The starting design is a 114-residue nanobody, modelled against the helices and neighbouring loops of its target, an OmpR/PhoB-type domain-containing protein from Paenibacillus. All three binding loops (CDR1, CDR2 and CDR3) reach the target. The structures and binding outcomes described here come from computation, and none has been measured.

Target sequence: MNEHKIYLRENCFIDFKKSIFMKKDLPCALTQNEIRLLELLTANSGQIVTYTALLAIFYDEIESRNLHVHMSRLRKKIEEVPRKPINLLSVRGIGYILVVQDPEIQRCAK

Starting nanobody: DVQLQESGGGLVQAGGSLRLSCAASGSISMFFIMGWWRQAPGKEREFVARIYKDGDTALADSVKGRFTISIDSAENTLALQMNRLKPEDTAVYYCFAVKRNAYWGQGTQVTVSS

Co-folded model of the target and the binder:
Amino acid sequence: MNEHKIYLRENCFIDFKKSIFMKKDLPCALTQNEIRLLELLTANSGQIVTYTALLAIFYDEIESRNLHVHMSRLRKKIEEVPRKPINLLSVRGIGYILVVQDPEIQRCAK
Amino acid sequence: DVQLQESGGGLVQAGGSLRLSCAASGSISMFFIMGWWRQAPGKEREFVARIYKDGDTALADSVKGRFTISIDSAENTLALQMNRLKPEDTAVYYCFAVKRNAYWGQGTQVTVSS
């Protein structure tokens, strides 16, 4: 049950077996490429994954600008406010980083 | 800090076969993706094949049915089996591997004579 689930924040998790992101009670379907991106990003949680590493998932894509489109679409599925992300962060000129939010740490930090 | 070393290149007649290998300085199980690109003289580097950690593979249309990519767990190497080689397969073949960065080998020359 929890073997293929990774929580990004309270009540929000990736289910790799079902290829969905559960946003509280709302399931969002993930494409194969979105699953591959999330597999790579979660395996490197808290560390920057470079553009070149992420583009390796899209061997048939011609240009890196398509990566940013994919990331924007992914944010719409996983972030509460896609324009103000807290989990999938851009590191300008370098790559992307996936950050897991610990609800207990967030509550304590106020 | 990852080093990749290709081997198995050389000169072969059209219709022949070669097997390329790529060794990494650590366990290849650490990589999310491994694969091969090639660059012919005066041309852009082009995708050949890749394999994901879970065993799923992808090959360029130009090599499908002729090339096979695999991981040799016993040898801790990535392999590219190249069959029915054509002169247009002549290129420097580069191993690549992905963890959080992409890493490239120095390349091995494959020359296919007609």

Residues are numbered sequentially along each chain, not by an antibody scheme. In CDR1, Phe32 lies against target Glu39 and Leu40, and Ile33 against target Ala56 and Ile57. CDR2 gathers around target Arg36, with Tyr52 resting against it while Asp54 and Asp56 form salt bridges. The binder's Phe47, Arg50 and Ala58 meet target Tyr59. In CDR3, Val98 touches target Leu40 and Ala53, and the backbone hydrogen-bonds to target Asn44 and Thr50.

Each round edits the current lead, the best design so far.

## Round 1: Asn32

What happens on changing the binder's phenylalanine 32 to asparagine? Predicted binding is sharply reduced from that of the starting design. The ring lay against target Glu39 and Leu40, and the variant cannot be placed reliably on the target. A small polar amide is probably a poor cover for leucine's greasy side chain, and the edit is dropped.

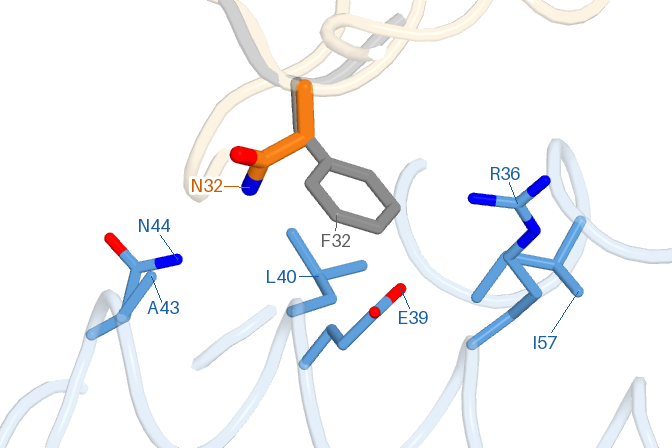
Phenylalanine 32 to asparagine, overlaid on the earlier pose near target Glu39 and Leu40, with the old side chain gray, the new one orange and target residues blue. Here and below, any dashes link polar atoms that lie close in one sampled model; the description keeps to bonds found in a majority of the models.

## Round 2: Met32 and Ser98

How about phenylalanine 32 to methionine together with valine 98 to serine? The pair scores far below the current lead. Both original residues touch target Leu40, and the variant has no dependable docking position. Trading a rigid ring for a flexible chain and a hydrophobic branch for a hydroxyl may leave that leucine poorly covered, though the two effects cannot be separated.

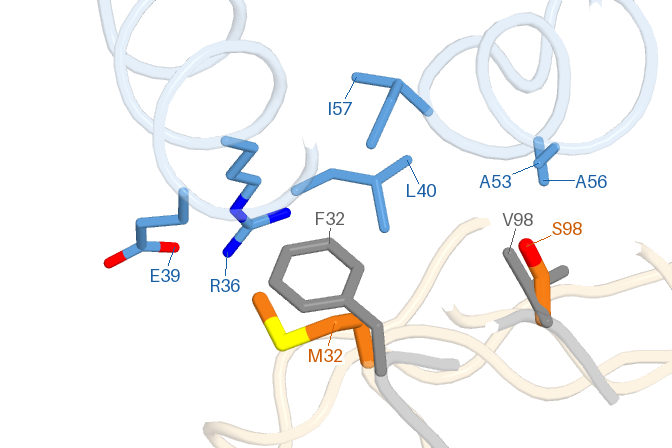
Phenylalanine 32 to methionine and valine 98 to serine, with target Glu39, Leu40 and Ala53.

## Round 3: Val32 and Ser100

What comes of pairing phenylalanine 32 to valine with arginine 100 to serine? Predicted binding is essentially unchanged, and the current lead stays.

Val32 still touches target Leu40 but no longer reaches Glu39. Ser100 gives up arginine's contacts with target Gln47 and Val49, while keeping the contact with Asn44 and the backbone hydrogen bond to Thr50. Next door, binder Asn101 now settles against target Thr50 and hydrogen-bonds to it, a gain that may balance the losses.

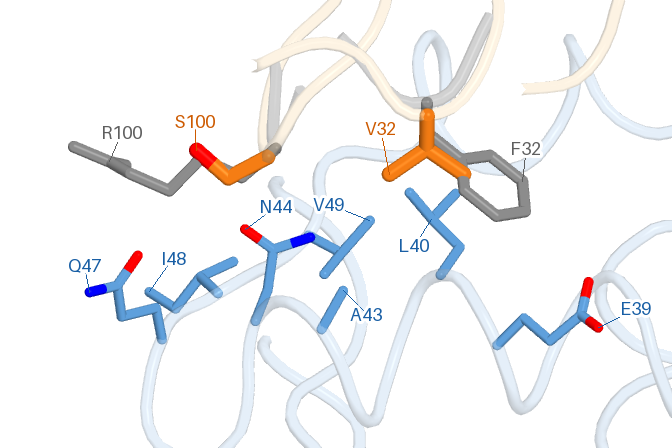
Phenylalanine 32 to valine and arginine 100 to serine, with target Glu39, Leu40, Asn44 and Gln47.

## Round 4: Asp32 and His52

How does the design respond to phenylalanine 32 to aspartate plus tyrosine 52 to histidine? By the model, it is much less likely to bind, and its placement becomes uncertain. Aspartate brings a negative charge to where the ring met target Glu39, which could cause repulsion. The shorter histidine may also fail to reproduce tyrosine's fit against target Arg36. Either edit could be responsible, and neither is kept.

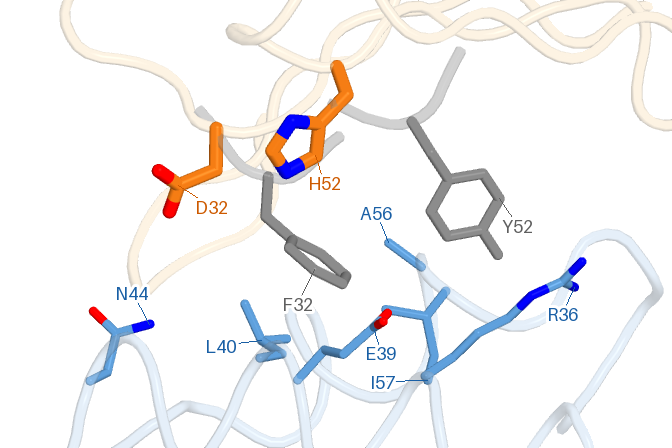
Phenylalanine 32 to aspartate and tyrosine 52 to histidine, with target Arg36, Glu39, Leu40 and Ile57.

## Round 5: Asn32 and Val50

What if phenylalanine 32 to asparagine comes with arginine 50 to valine? This variant scores far below the current lead, with no trustworthy arrangement on the target. Valine removes the long side chain that rested against target Tyr59. Since Asn32 was already very costly alone, the result shows only that Val50 does not rescue it.

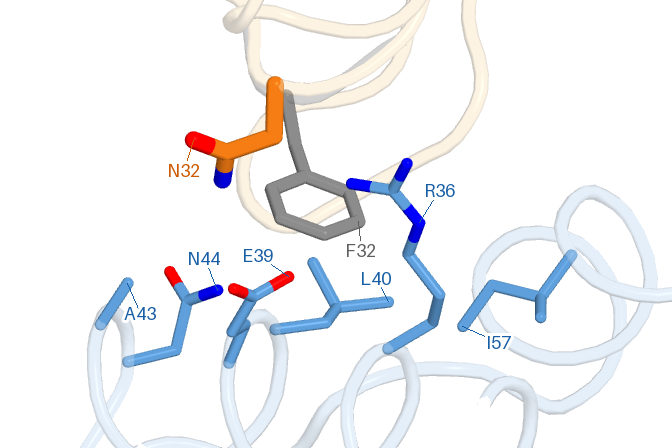
Phenylalanine 32 to asparagine, overlaid on the earlier pose beside target Arg36, Glu39 and Leu40.

## Round 6: His98

What does changing valine 98 to histidine do? It greatly reduces predicted binding. Valine nestles against target Leu40 and Ala53, a nonpolar spot that plausibly suits a compact hydrocarbon better than a larger, polar ring. The variant's position is too uncertain to say what histidine would touch, and valine stays.

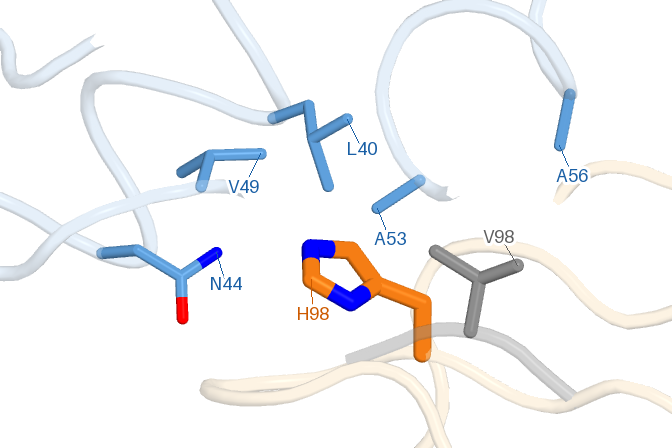
Valine 98 to histidine, with target Leu40, Val49 and Ala53.

## Round 7: Ser33

Where does isoleucine 33 to serine leave the design? It scores far below the current lead. Isoleucine covers target Ala56 and Ile57, hydrocarbon against hydrocarbon, and without it the model finds no convincing fit. Serine is probably too short and too polar for this patch.

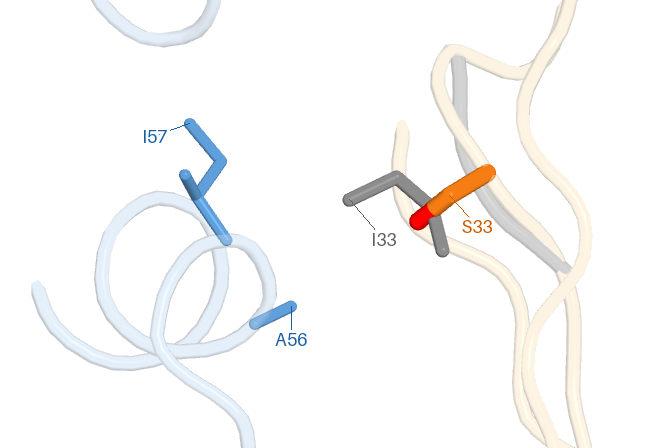
Isoleucine 33 to serine, overlaid on the earlier pose next to target Ala56 and Ile57.

## Round 8: Phe33 and Leu101

And isoleucine 33 to phenylalanine, combined with asparagine 101 to leucine? Predicted binding is reduced, though less steeply than in the previous round. Phenylalanine is hydrophobic but may be the wrong shape for isoleucine's place against target Ala56 and Ile57. Binder Asn101 only grazes target Thr50 and Ala53 in the current lead. With no reliable structure for the variant, the cost cannot be assigned to either edit, and both are dropped.

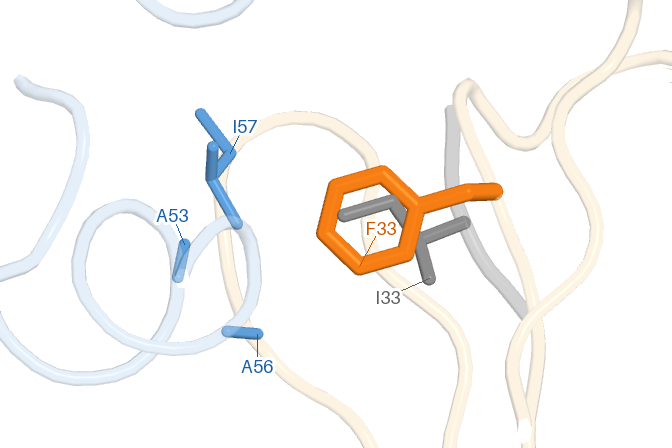
Isoleucine 33 to phenylalanine, with target Ala53, Ala56 and Ile57.

## Round 9: Val32

How does phenylalanine 32 to valine fare alone? The model makes it far less likely to bind than the current lead, which is still the starting design. The ring's contacts with target Glu39 and Leu40 give way to an unresolved interface. The same valine broke even alongside Ser100 in round 3, which suggests that the serine was offsetting a real loss at position 32.

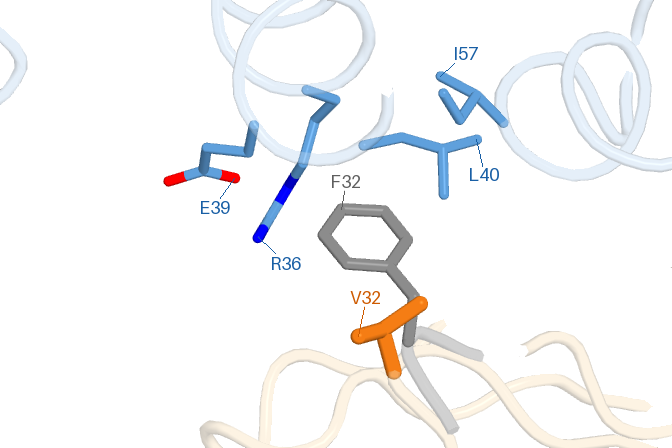
Phenylalanine 32 to valine, overlaid on the earlier pose near target Arg36, Glu39, Leu40 and Ile57.

## Round 10: Phe52

What follows from changing tyrosine 52 to phenylalanine? Predicted binding is greatly improved, and this variant becomes the current lead.

The edit removes only a hydroxyl group. The hydrogen bond to the backbone of target Ile57 goes with it, but the ring stays against target Arg36, and binder Phe32 now meets that arginine too. A hydroxyl must shed water to enter an interface, and its hydrogen bond does not always repay that cost. Removing it may also let the rings settle more comfortably around Arg36.

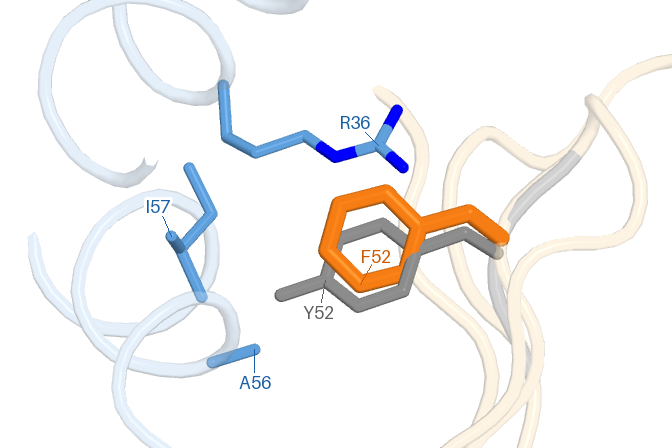
Tyrosine 52 to phenylalanine, with target Arg36, Ala56 and Ile57.

## Round 11: Asn50

With Phe52 carried forward, what is the effect of arginine 50 to asparagine? The variant scores far below the current lead. In that lead, Arg50 both lies against target Tyr59 and hydrogen-bonds to it. Asn50 makes no consistent contact, and the nanobody shifts on the target. Arginine's reach seems to help hold this edge of the interface, so it is retained.

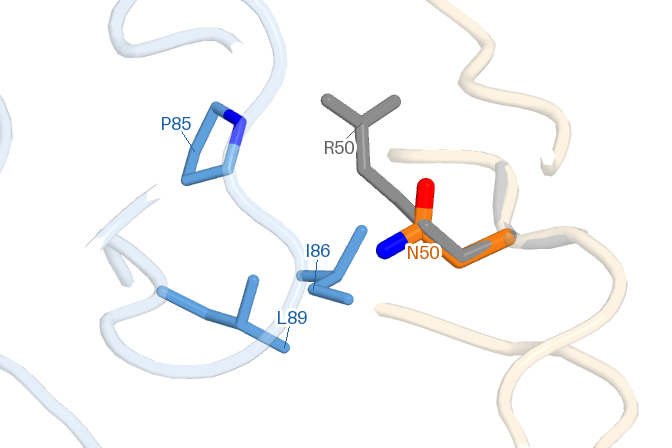
Arginine 50 to asparagine, with the earlier binder overlaid on the new pose near target Pro85, Ile86 and Leu89.

## Round 12: Val32 and Tyr56

What about phenylalanine 32 to valine alongside aspartate 56 to tyrosine? Predicted binding is heavily reduced. In the current lead, Phe32 spans target Arg36, Glu39, Leu40 and Ile57, whereas valine reaches only Leu40. Binder Tyr56 leans on target Arg36 but cannot form aspartate's salt bridge. Binder Ile33 also loses touch with target Ile57, as does binder Ala58 with target Tyr59. Both lost coverage and lost charge pairing may contribute, and the pair is discarded.

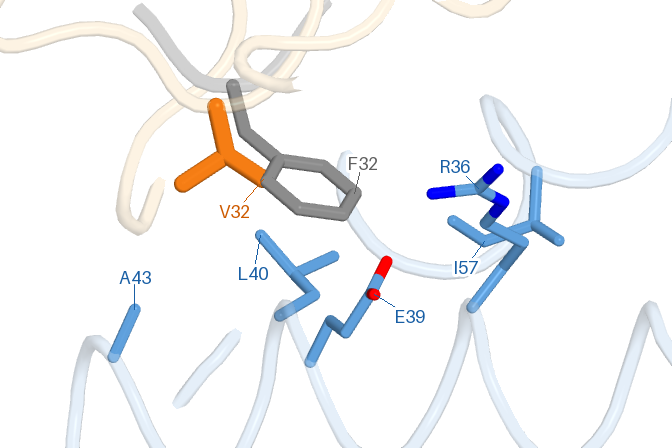
Phenylalanine 32 to valine, with target Arg36, Glu39, Leu40 and Ile57.

## Round 13: Leu32

How does phenylalanine 32 to leucine compare? By the model, this variant is much less likely to bind than the current lead. Leucine keeps the contact with target Leu40 but loses Arg36, Glu39 and Ile57. Elsewhere, binder Arg50 gains a hydrogen bond to the backbone of target Ile57, while binder Glu44 comes close to the like-charged target Glu61. Hydrophobicity alone appears insufficient at position 32, where a broad ring covers more of the helix.

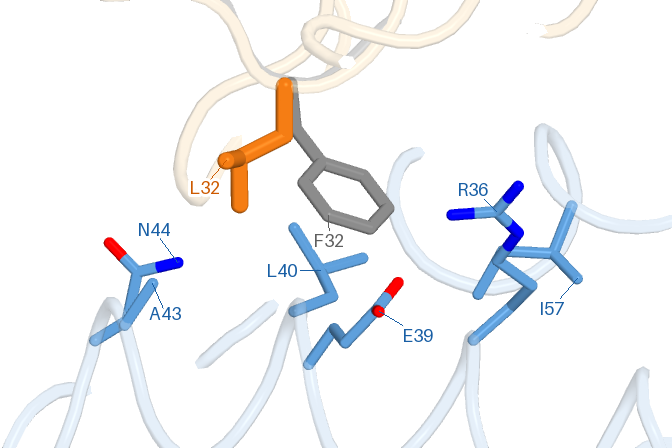
Phenylalanine 32 to leucine, with target Arg36, Glu39, Leu40 and Ile57.

## Round 14: Trp33 and Leu100

What do isoleucine 33 to tryptophan and arginine 100 to leucine do together? They score far below the current lead and leave the binding geometry in doubt. Tryptophan may be too bulky for isoleucine's spot on target Ala56 and Ile57. Leucine's side chain cannot supply the hydrogen bond that Arg50's fellow arginine, Arg100, makes to the backbone of target Ile48 in the lead. Their separate costs are unknown, and neither goes forward.

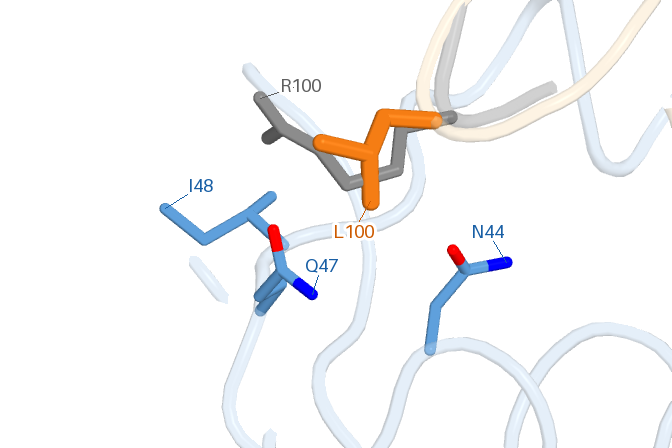
Arginine 100 to leucine, with target Asn44, Gln47 and Ile48.

## Round 15: Tyr32 and Ser100

What happens when phenylalanine 32 to tyrosine joins arginine 100 to serine? The pair scores above the current lead and takes its place, with Phe52 retained.

Tyr32 no longer touches target Ile57, but it keeps a ring against Arg36, Glu39 and Leu40 and adds hydrogen bonds to Arg36 and Glu39. Unlike the hydroxyl removed from position 52, this one has charged side chains as partners. Ser100 loses target Gln47 and the bond to Ile48, while preserving the Asn44 contact and the backbone pairing with Thr50.

Binder Asn101 gains a hydrogen bond to target Thr50, as it did in round 3. Binder Phe47 also picks up target Asp60, and binder Phe52 reaches target Ile57. Both edits plausibly help, but neither is tested alone.

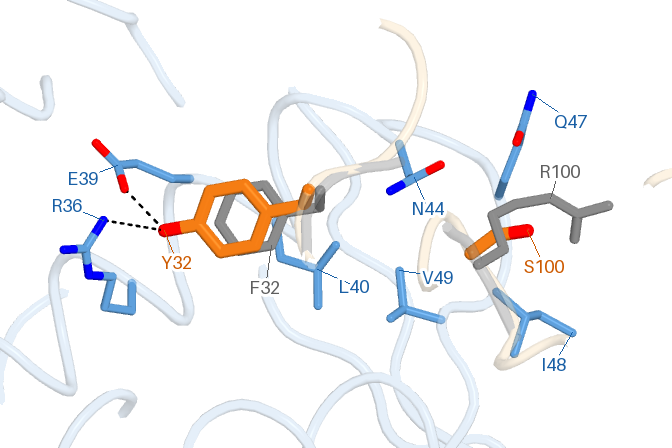
Phenylalanine 32 to tyrosine and arginine 100 to serine, with target Arg36, Glu39, Leu40, Asn44 and Gln47.

## Round 16: Phe33

How does isoleucine 33 to phenylalanine do as a single edit? Predicted binding is strongly reduced. The new ring still touches target Ala56 and Ile57, but binder Tyr32 loses both its hydrogen bond and its close fit with target Arg36, and binder Phe47 parts from target Asp60. The extra bulk seems to disturb contacts elsewhere, so isoleucine stays.

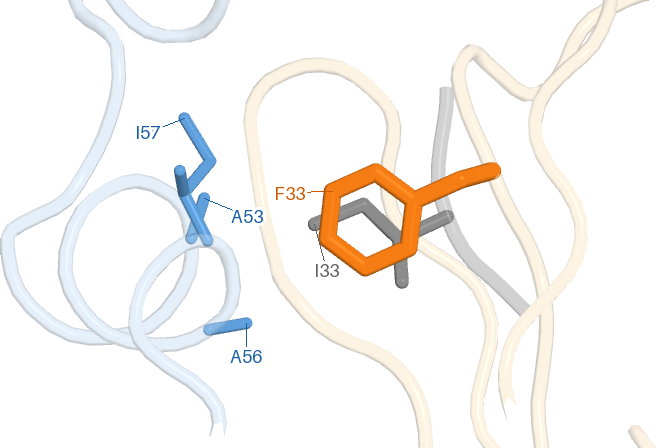
Isoleucine 33 to phenylalanine, beside target Ala53, Ala56 and Ile57.

## Round 17: Val32

What results from changing tyrosine 32 to valine? The variant scores far below the current lead and is set aside. Valine touches only target Leu40, giving up the ring contacts and hydrogen bonds with Arg36 and Glu39. Binder Asp54 also ends up near target Glu39, negative beside negative. Even with Ser100 present, valine appears too small to match tyrosine.

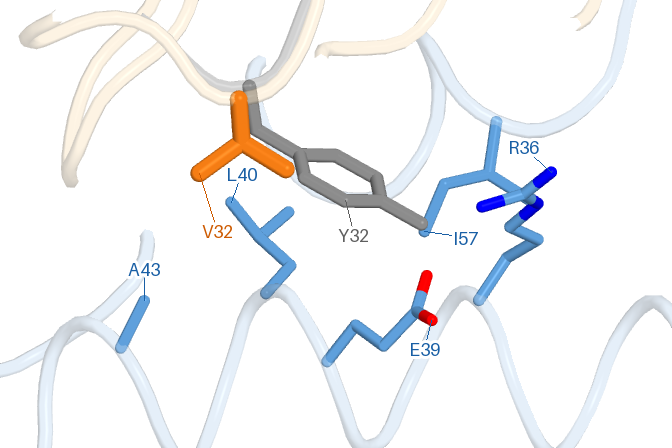
Tyrosine 32 to valine, with target Arg36, Glu39 and Leu40.

## What this target wants

The best design overall comes from round 15 and scores far above the start, with a confidently predicted interface. It carries phenylalanine 32 to tyrosine, tyrosine 52 to phenylalanine and arginine 100 to serine.

Final nanobody: DVQLQESGGGLVQAGGSLRLSCAASGSISMFYIMGWWRQAPGKEREFVARIFKDGDTALADSVKGRFTISIDSAENTLALQMNRLKPEDTAVYYCFAVKSNAYWGQGTQVTVSS

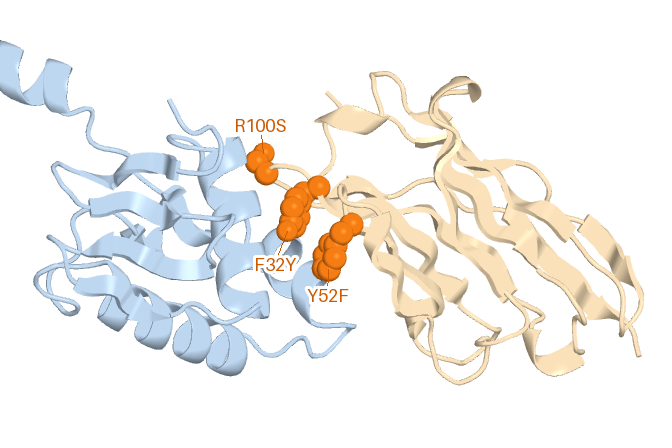
The whole final complex, with the target pale blue, the binder pale orange and the side chains that differ from the start as orange spheres.

The predictions favor a binder that surrounds target Arg36 with aromatic rings and negative charge. That means tyrosine at position 32, where it also reaches target Glu39 and Leu40, phenylalanine rather than tyrosine at 52, and salt-bridging aspartates at 54 and 56. The nonpolar patch of target Leu40, Ala53, Ala56 and Ile57 is best served by the binder's branched Ile33 and Val98. Along target Asn44 and Thr50, CDR3 relies largely on backbone hydrogen bonds, so a small serine can serve at 100, with Asn101 adding its own bond.

The predictions disfavor giving up the ring at 32, placing serine or a bulky aromatic at 33, and putting polar residues at 98. Shortening Arg50 is also risky: asparagine there was very costly in an earlier lead, although Arg50 is not among the final design's main contacts. Acidic side chains are probably best kept near target Arg36 and away from target Glu39 and Glu61.